A lysine on a strand of the target gave this site much of its character: in the starting model three residues of the binder converged on it, and an aspartate of the target lay close by. The target was a DUF736 domain-containing protein from Rhizobium, and the binder was a nanobody. Every structure and every outcome described here was computed by a prediction model, and none has been tested at the bench.

Target sequence: MTTIGKFKKSNNNAFSGGIFTVELQSSDVHIIPFSTPVSANAPSHRVIVGGVEIGVAWTRLAPKDGHYLRLDLDEPSFAAPIYADLFKDQIGEGFTLVLARGATPQGGG

Starting nanobody sequence: EVQLVESGGGLVQAGGSLRLSCVASGITIRNFVMAWYRQPPGNERDWVATIVESRTFYADSVKGRFTVSRDNAKNTLYLQMNSLEPEDTATYYCWDWDTFIWGQGTLVTVSS

This is the structural model for those sequences.
Amino acid sequence: MTTIGKFKKSNNNAFSGGIFTVELQSSDVHIIPFSTPVSANAPSHRVIVGGVEIGVAWTRLAPKDGHYLRLDLDEPSFAAPIYADLFKDQIGEGFTLVLARGATPQGGG
Amino acid sequence: EVQLVESGGGLVQAGGSLRLSCVASGITIRNFVMAWYRQPPGNERDWVATIVESRTFYADSVKGRFTVSRDNAKNTLYLQMNSLEPEDTATYYCWDWDTFIWGQGTLVTVSS
């Protein structure tokens, strides 16, 4: 598992933090919930980097880990989309973003 | 209590070098994610460098001149600053992404 970022959760189910990969290096990243959930299969959050939306996230449930977020980040300058999972740290208040290994995200349609 | 304490700042001539240190106390820091930021006089705090496990990332303005590293045995993060320019004048802060705390800062002044 490759750590690519760290986040802190706010009271409004939003996250702020940083992402550090070859394609994306930013400490101004916000993961913001949509105001009205449309369905269980729709994204639950948008991902904003430097004020620009570059992706979305889905809330998923793992049997032993509880809820986590799957991020799908794609920006015209990327060679390929970045897929990553945001998990709560076992110790402390933080969340760790890890690169999704070999996964192709399940897109709509 | 968890604290980050920066040191190594001072007055230096343009073209010179400084090495900043950030010592963590009150916890054992795991080598996850730590960063250096700087706040020029009268400006916002800007990102300088981040170390993520064994990988390092730098702001464009400091690439090739600054090197971030750490010594886990000493719970210390370093910033080696070479070829300093007057634009590097700022208070430099250490930031820990695991505990979300700032250090108190250390002032670097680069004179022409």

Residues are numbered sequentially along each chain, not by an antibody scheme. In the starting model, the binder's CDR3 reached the target's Lys6 with Trp97, which also packed against Gly17, Gly18 and Ser27, and with Asp98, which formed a salt bridge to Lys6 while sitting near the like-charged Asp89. Val33 in CDR1 also packed on Lys6. Phe100 in CDR3 lay against Phe7, Lys8 and Gly94. CDR2 covered Thr3 and Phe20 through Thr50, Val52, Glu53, Arg55 and Phe57, helped by the framework residues Tyr37 and Trp47. Each mutant below was compared with the running best, which at first was this starting design.

The first mutant put aspartate in place of Phe57, a CDR2 residue whose ring packed on the target's Phe20, Thr21 and Gln25. When the swap was introduced, the predicted complex with the target was far weaker, and the starting design was kept. The model did not settle on a reliable placement, so no new contacts can be described. The likely reason is that a small, charged side chain could not replace an aromatic one against Phe20.

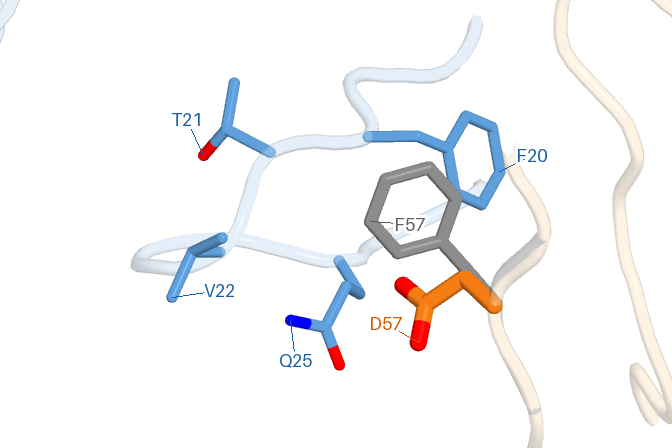
Aspartate in place of Phe57, laid onto the earlier design's pose, with the old side chain in gray, the new one in orange and the target's Phe20, Thr21, Val22 and Gln25 in blue. In every panel, a dashed line is a polar contact in that particular model; the text goes by what most predictions agree on, which may be fewer bonds.

The next mutant carried two swaps: valine in place of Phe32 in CDR1, which had no steady contact with the target, and leucine in place of Asp98, the salt-bridge partner of Lys6. The predicted outcome of the pair for engagement of the target was a large loss, and the starting design stayed. The binding pose was again uncertain. Leucine cannot pair with a lysine's charge, which may have contributed, but the two swaps were not separated.

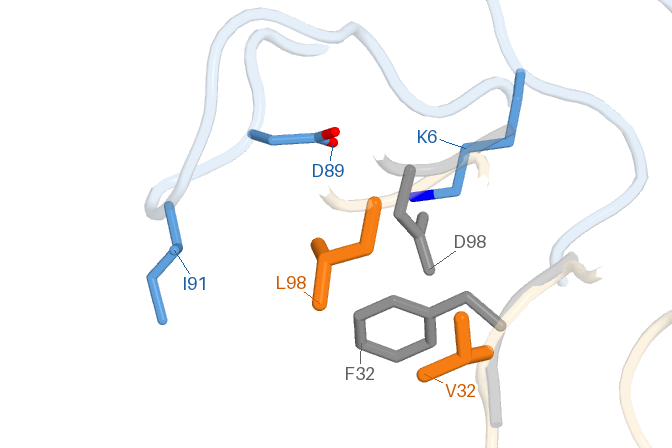
Valine in place of Phe32 and leucine in place of Asp98, with the target's Lys6, Asp89 and Ile91.

Serine in place of Arg55 was then combined with leucine in place of Phe100. Arg55, in CDR2, had hydrogen-bonded through its side chain to the backbone of Thr3 and Phe20; Phe100 had packed on Phe7, Lys8 and Gly94. In this double mutant, recognition of the target was predicted to be far poorer than in the running best, which did not change. No trustworthy interface was modelled. Serine is too short to reach as far as arginine, and leucine lacks an aromatic ring, so either swap could have done harm.

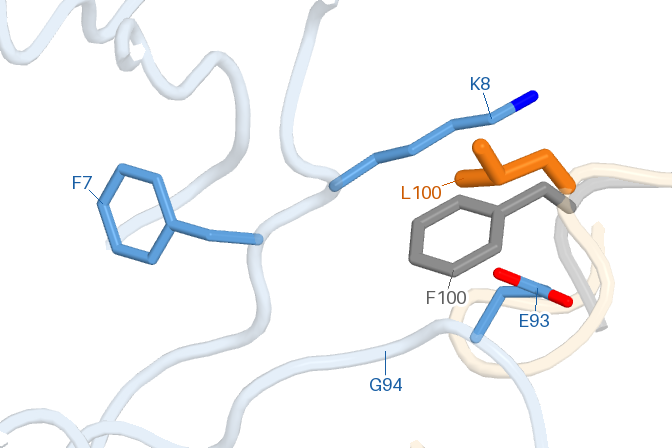
Leucine in place of Phe100, laid onto the earlier design's pose, with the target's Phe7, Lys8, Glu93 and Gly94.

Another double mutant placed arginine at Glu53, a CDR2 residue hydrogen-bonded to Thr3, and serine at Phe100. The predicted effect of the two swaps on binding was strongly detrimental, and the starting design was retained. The model gave no dependable pose. Serine would remove most of the bulk that Phe100 offered to Phe7, a plausible cause, though the charge reversal at position 53 cannot be excluded.

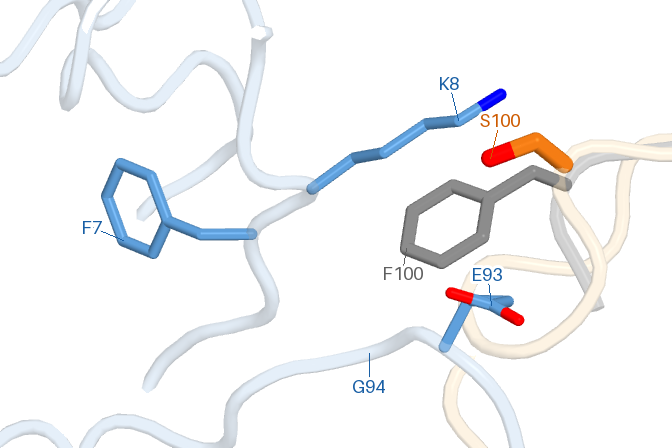
Serine in place of Phe100, laid onto the earlier design's pose, with the target's Phe7, Lys8, Glu93 and Gly94.

A single swap followed in CDR1, asparagine in place of Thr28, which had no steady contact with the target. The thing to know about this swap was that it strengthened the predicted interaction, and the mutant became the running best. Asn28 did not touch the target either. Elsewhere, Trp47 gained packing on Gln25 and Asp98 on Lys6, while Val52 lost Phe20 and Glu53 lost its hydrogen bond to Thr3. These mixed changes do not explain the gain.

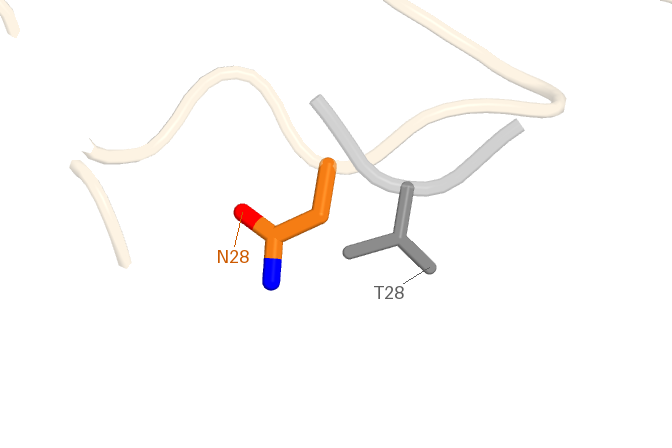
Asparagine in place of Thr28, a position with no target residue close enough to be drawn.

On that background, valine replaced Thr50, which packed on Phe20, and isoleucine replaced Val52, which packed on Thr3. When these two CDR2 swaps were introduced together, the complex with the target was predicted to be tighter, and the double mutant became the running best. Val50 kept its place on Phe20, and Ile52 reached Ile4 as well as Thr3. Glu53 regained its hydrogen bond to Thr3 and packed there, though Tyr37 lost its bond to Ser27. The added greasy surface suits Phe20 and Ile4, but the share of each swap is unknown.

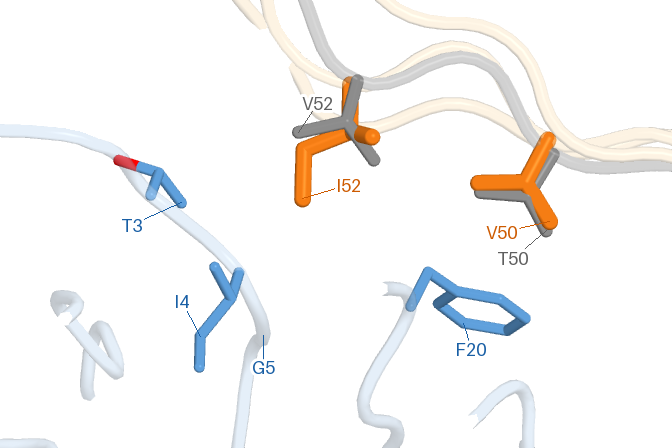
Valine in place of Thr50 and isoleucine in place of Val52, with the target's Thr3, Ile4, Gly5 and Phe20.

The following mutant paired glutamine in place of Glu53 with histidine in place of Trp97. Glu53 now made hydrogen bonds to both the backbone and side chain of Thr3 and packed on it; Trp97 covered Lys6, Gly17, Gly18, Phe20 and Ser27. The predicted outcome for engagement of the target was a large loss, leaving the running best in place. Gln53 kept only the bond to the Thr3 backbone, and His97 kept only Lys6. The smaller ring of histidine probably left much of the tryptophan's surface uncovered, though the pair was not split.

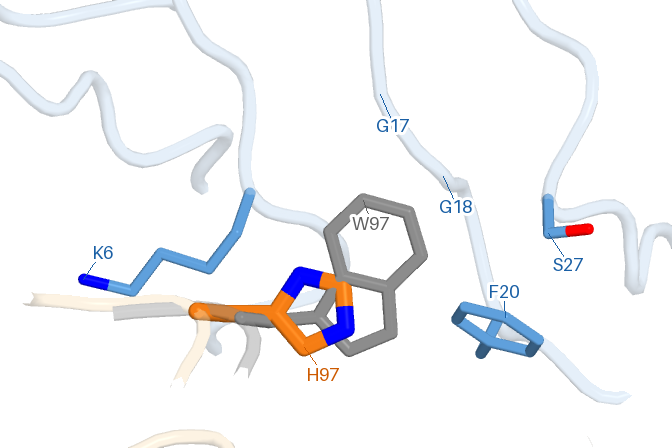
Histidine in place of Trp97, with the target's Lys6, Gly17, Gly18, Phe20 and Ser27.

Aspartate was next tried alone in place of Phe100, which still packed on Phe7, Lys8 and Gly94. In this mutant, recognition of the target was predicted to be far poorer than in the running best, which stood. Asp100 made no steady contact, and some contacts of Glu53 with Thr3 and of Trp97 with Ser27 went too. The short, charged side chain evidently offered Phe7 no substitute for the ring, and its charge won no lasting contact with Lys8.

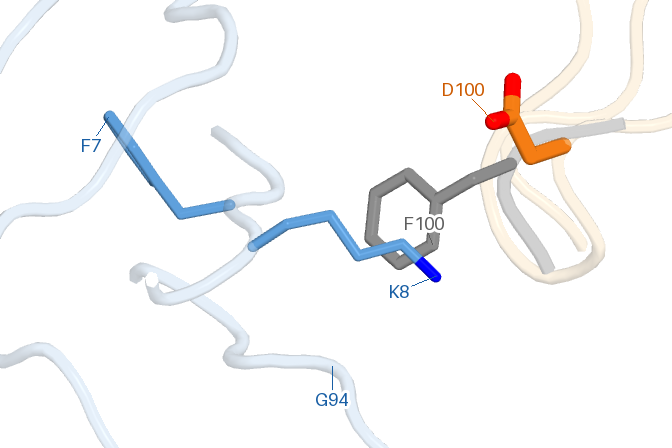
Aspartate in place of Phe100, with the target's Phe7, Lys8 and Gly94.

Two residues without steady target contacts were then changed together: glutamine replaced Phe32 in CDR1 and leucine replaced Thr99 in CDR3. The predicted effect of the pair on binding was favorable, and this mutant became the running best. Neither new side chain touched the target steadily, and Arg55 lost its hydrogen bond to the backbone of Phe20. The contacts therefore give no reason for the improvement, nor do they show which swap mattered.

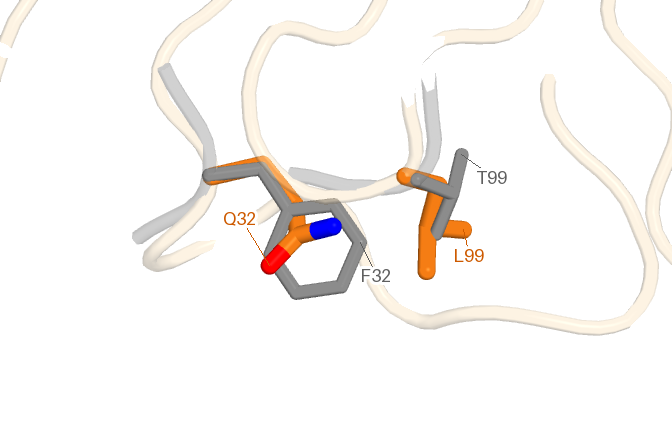
Glutamine in place of Phe32 and leucine in place of Thr99, with no target residue close enough to be drawn.

Asparagine was then put in place of Asp98, which packed on Lys6, formed a salt bridge with it and lay near Asp89. The thing to know about this swap was that it left the predicted interaction about the same, so the running best was not replaced. Asn98 still packed on Lys6. Losing the attraction to Lys6 may have been offset by losing the repulsion from Asp89.

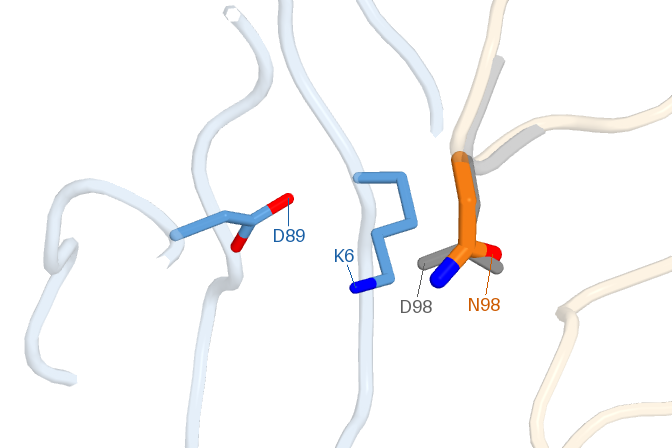
Asparagine in place of Asp98, with the target's Lys6 and Asp89.

The same aspartate was next exchanged for tyrosine. When this swap was introduced, the complex with the target was predicted to be far weaker, and the running best remained. Tyr98 packed on Asp89 and hydrogen-bonded to the backbone of Ile91, but its contact with Lys6 was gone, and Trp97 no longer packed on Phe20. The bulkier side chain probably did not fit where aspartate and asparagine had.

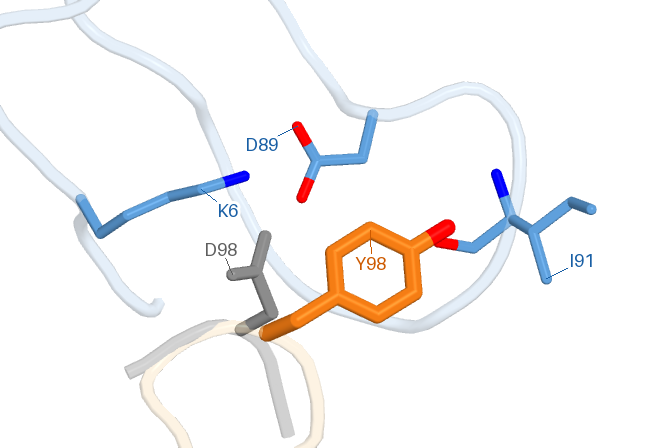
Tyrosine in place of Asp98, with the target's Lys6, Asp89 and Ile91.

Another double mutant set tyrosine in place of Phe57, on Phe20, Thr21 and Gln25, and arginine in place of Phe100. The predicted outcome for engagement of the target was a loss, and neither swap was kept. Tyr57 held all its predecessor's contacts and added Val22. Arg100 packed on Lys8 and hydrogen-bonded to the backbone of Ser16, but lost Phe7 and Gly94. Placing a positive charge beside Lys8 is a likely cost, though the swaps were not tested apart.

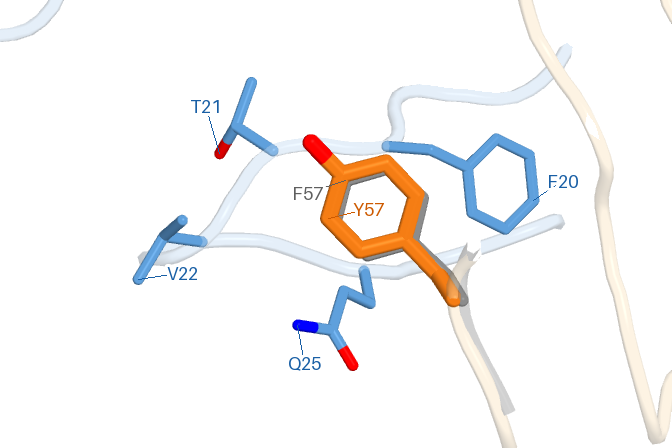
Tyrosine in place of Phe57, with the target's Phe20, Thr21, Val22 and Gln25.

Glutamine then replaced Phe100 by itself. In this mutant, recognition of the target was predicted to be poorer than in the running best, which was kept. Gln100 packed on Lys8 alone, without Phe7 or Gly94. A polar side chain was probably a poor partner for the aromatic ring of Phe7.

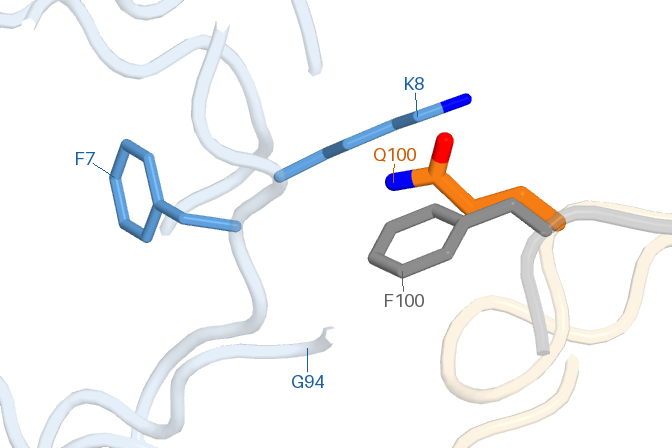
Glutamine in place of Phe100, with the target's Phe7, Lys8 and Gly94.

Tryptophan in place of Val33, the CDR1 residue on Lys6, was joined with leucine in place of Phe57. The predicted effect of the two swaps on binding was strongly detrimental, and the running best was unchanged. Trp33 spread over Thr3, Ile4, Gly5 and Lys6, but Ile52 lost both Thr3 and Ile4, while Leu57 kept only Phe20. The large tryptophan may have displaced its neighbor, and the smaller leucine covered less; the blame cannot be divided.

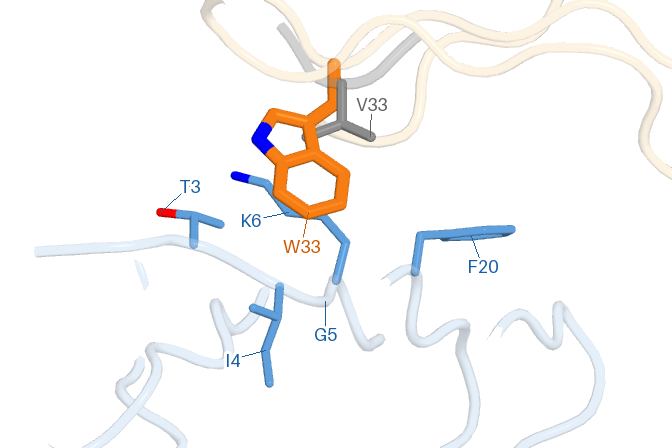
Tryptophan in place of Val33, with the target's Thr3, Ile4, Gly5, Lys6 and Phe20.

Leucine at Phe57 came up again, this time with glutamate in place of Asp98. The thing to know about this pair was that it greatly weakened the predicted interaction, and the running best held. Glu98 preserved the packing and salt bridge with Lys6 and the closeness to Asp89, whereas Leu57 again kept only Phe20. The lost aromatic surface is the more visible cause, but the longer acid may also have cost something.

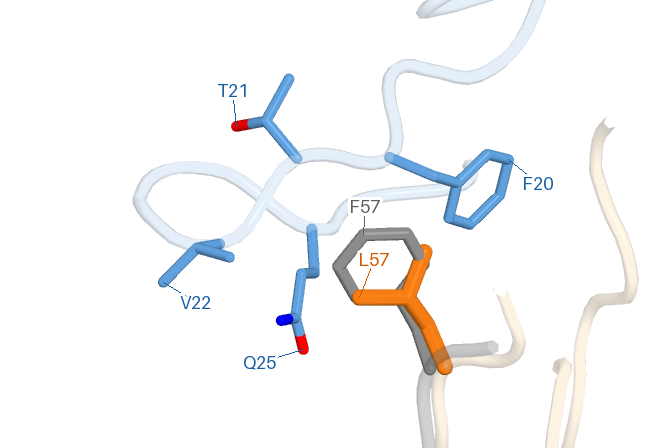
Leucine in place of Phe57, with the target's Phe20, Thr21, Val22 and Gln25.

Aspartate in place of Phe100 was repeated on the updated background, where the phenylalanine made its usual contacts. When the swap was introduced, the complex with the target was predicted to be far weaker, and it was not kept. Asp100 had only a marginal contact with Lys8, and Ile52, Glu53 and Trp97 each lost a contact. As before, a small charged group seemed unable to fill the place of an aromatic ring.

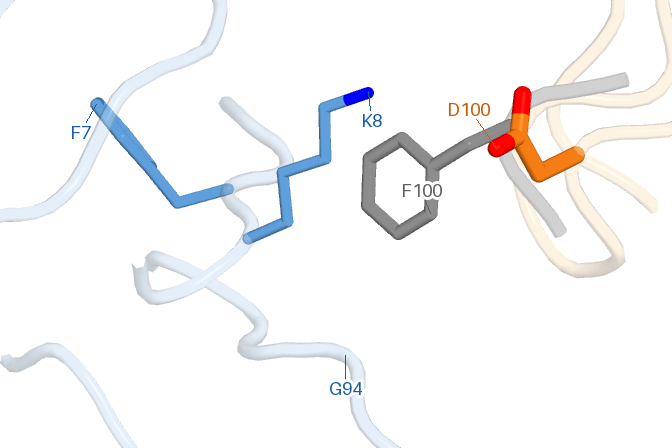
Aspartate in place of Phe100 on the updated background, with the target's Phe7, Lys8 and Gly94.

Alanine then replaced Glu53, which packed on Thr3 and hydrogen-bonded to its backbone and side chain. The predicted outcome for engagement of the target was essentially no change, and the running best stayed. Ala53 had no steady contact, while Arg55 gained a hydrogen bond to the backbone of Phe20. That new bond may have made up for those lost at Thr3.

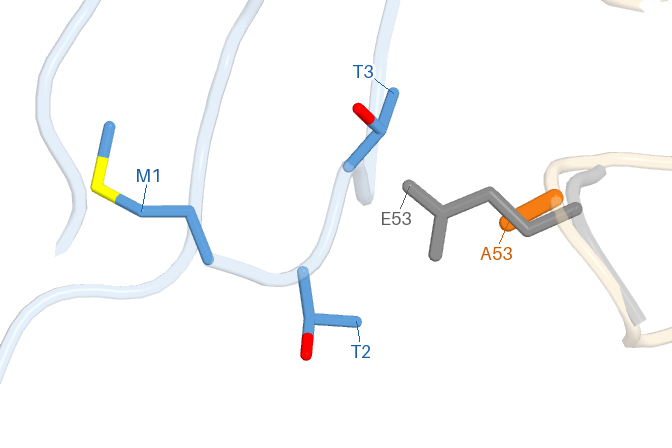
Alanine in place of Glu53, with the target's Met1, Thr2 and Thr3.

Leucine was finally tried alone in place of Phe100. In this mutant, recognition of the target was predicted to be poorer than in the running best, which was retained. Leu100 packed on Lys8 only, and Trp97 lost Phe20 and Ser27. Leucine is greasy but smaller and not aromatic, so greasiness alone was probably not enough here.

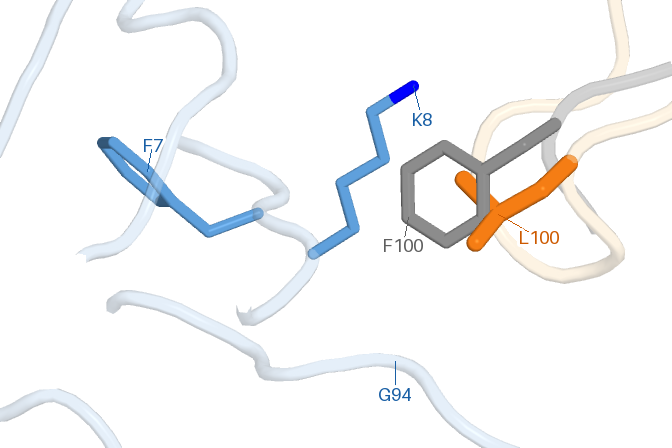
Leucine in place of Phe100, with the target's Phe7, Lys8 and Gly94.

The overall best was therefore the mutant carrying Asn28, Gln32, Val50, Ile52 and Leu99, predicted to bind far better than the starting design, through an interface modelled with confidence.

Final nanobody sequence: EVQLVESGGGLVQAGGSLRLSCVASGINIRNQVMAWYRQPPGNERDWVAVIIESRTFYADSVKGRFTVSRDNAKNTLYLQMNSLEPEDTATYYCWDWDLFIWGQGTLVTVSS

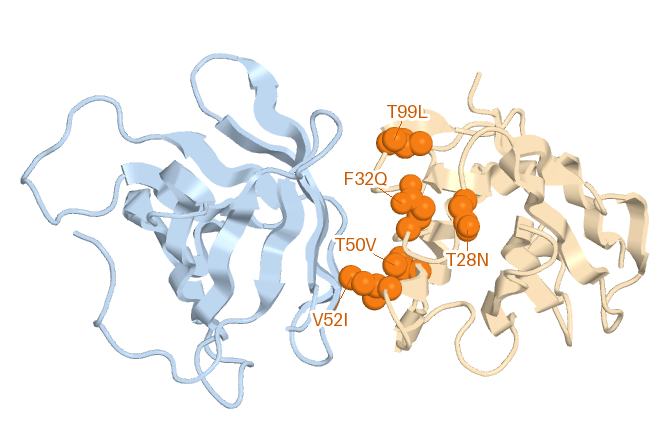
The whole final complex, with the target in pale blue, the binder in pale orange and the side chains that differ from the start as orange spheres.

Taken together, the predictions favored a binder that met this target with aromatic side chains at two places. At position 100, phenylalanine against Phe7, Lys8 and Gly94 outperformed aspartate, glutamine and leucine, each tested alone; serine and arginine also failed, but only in pairs. At position 57, phenylalanine on Phe20, Thr21 and Gln25 was favored: aspartate alone was far worse, and leucine failed in two pairs. Tyrosine kept the contacts there but was never tested alone. Trp97 had the broadest footprint and looked worth keeping, though its only replacement came with a second swap.

Near Lys6, the predictions favored a compact aspartate or asparagine at position 98, with tyrosine to be avoided; a full negative charge did not appear essential. Valine at 50 and isoleucine at 52 suited Phe20, Thr3 and Ile4 as a pair. Glu53 seemed dispensable, since alanine did about as well. The gains from changes at 28, and at 32 with 99, came without direct contacts, so they are better taken as observations than as rules about the target's surface.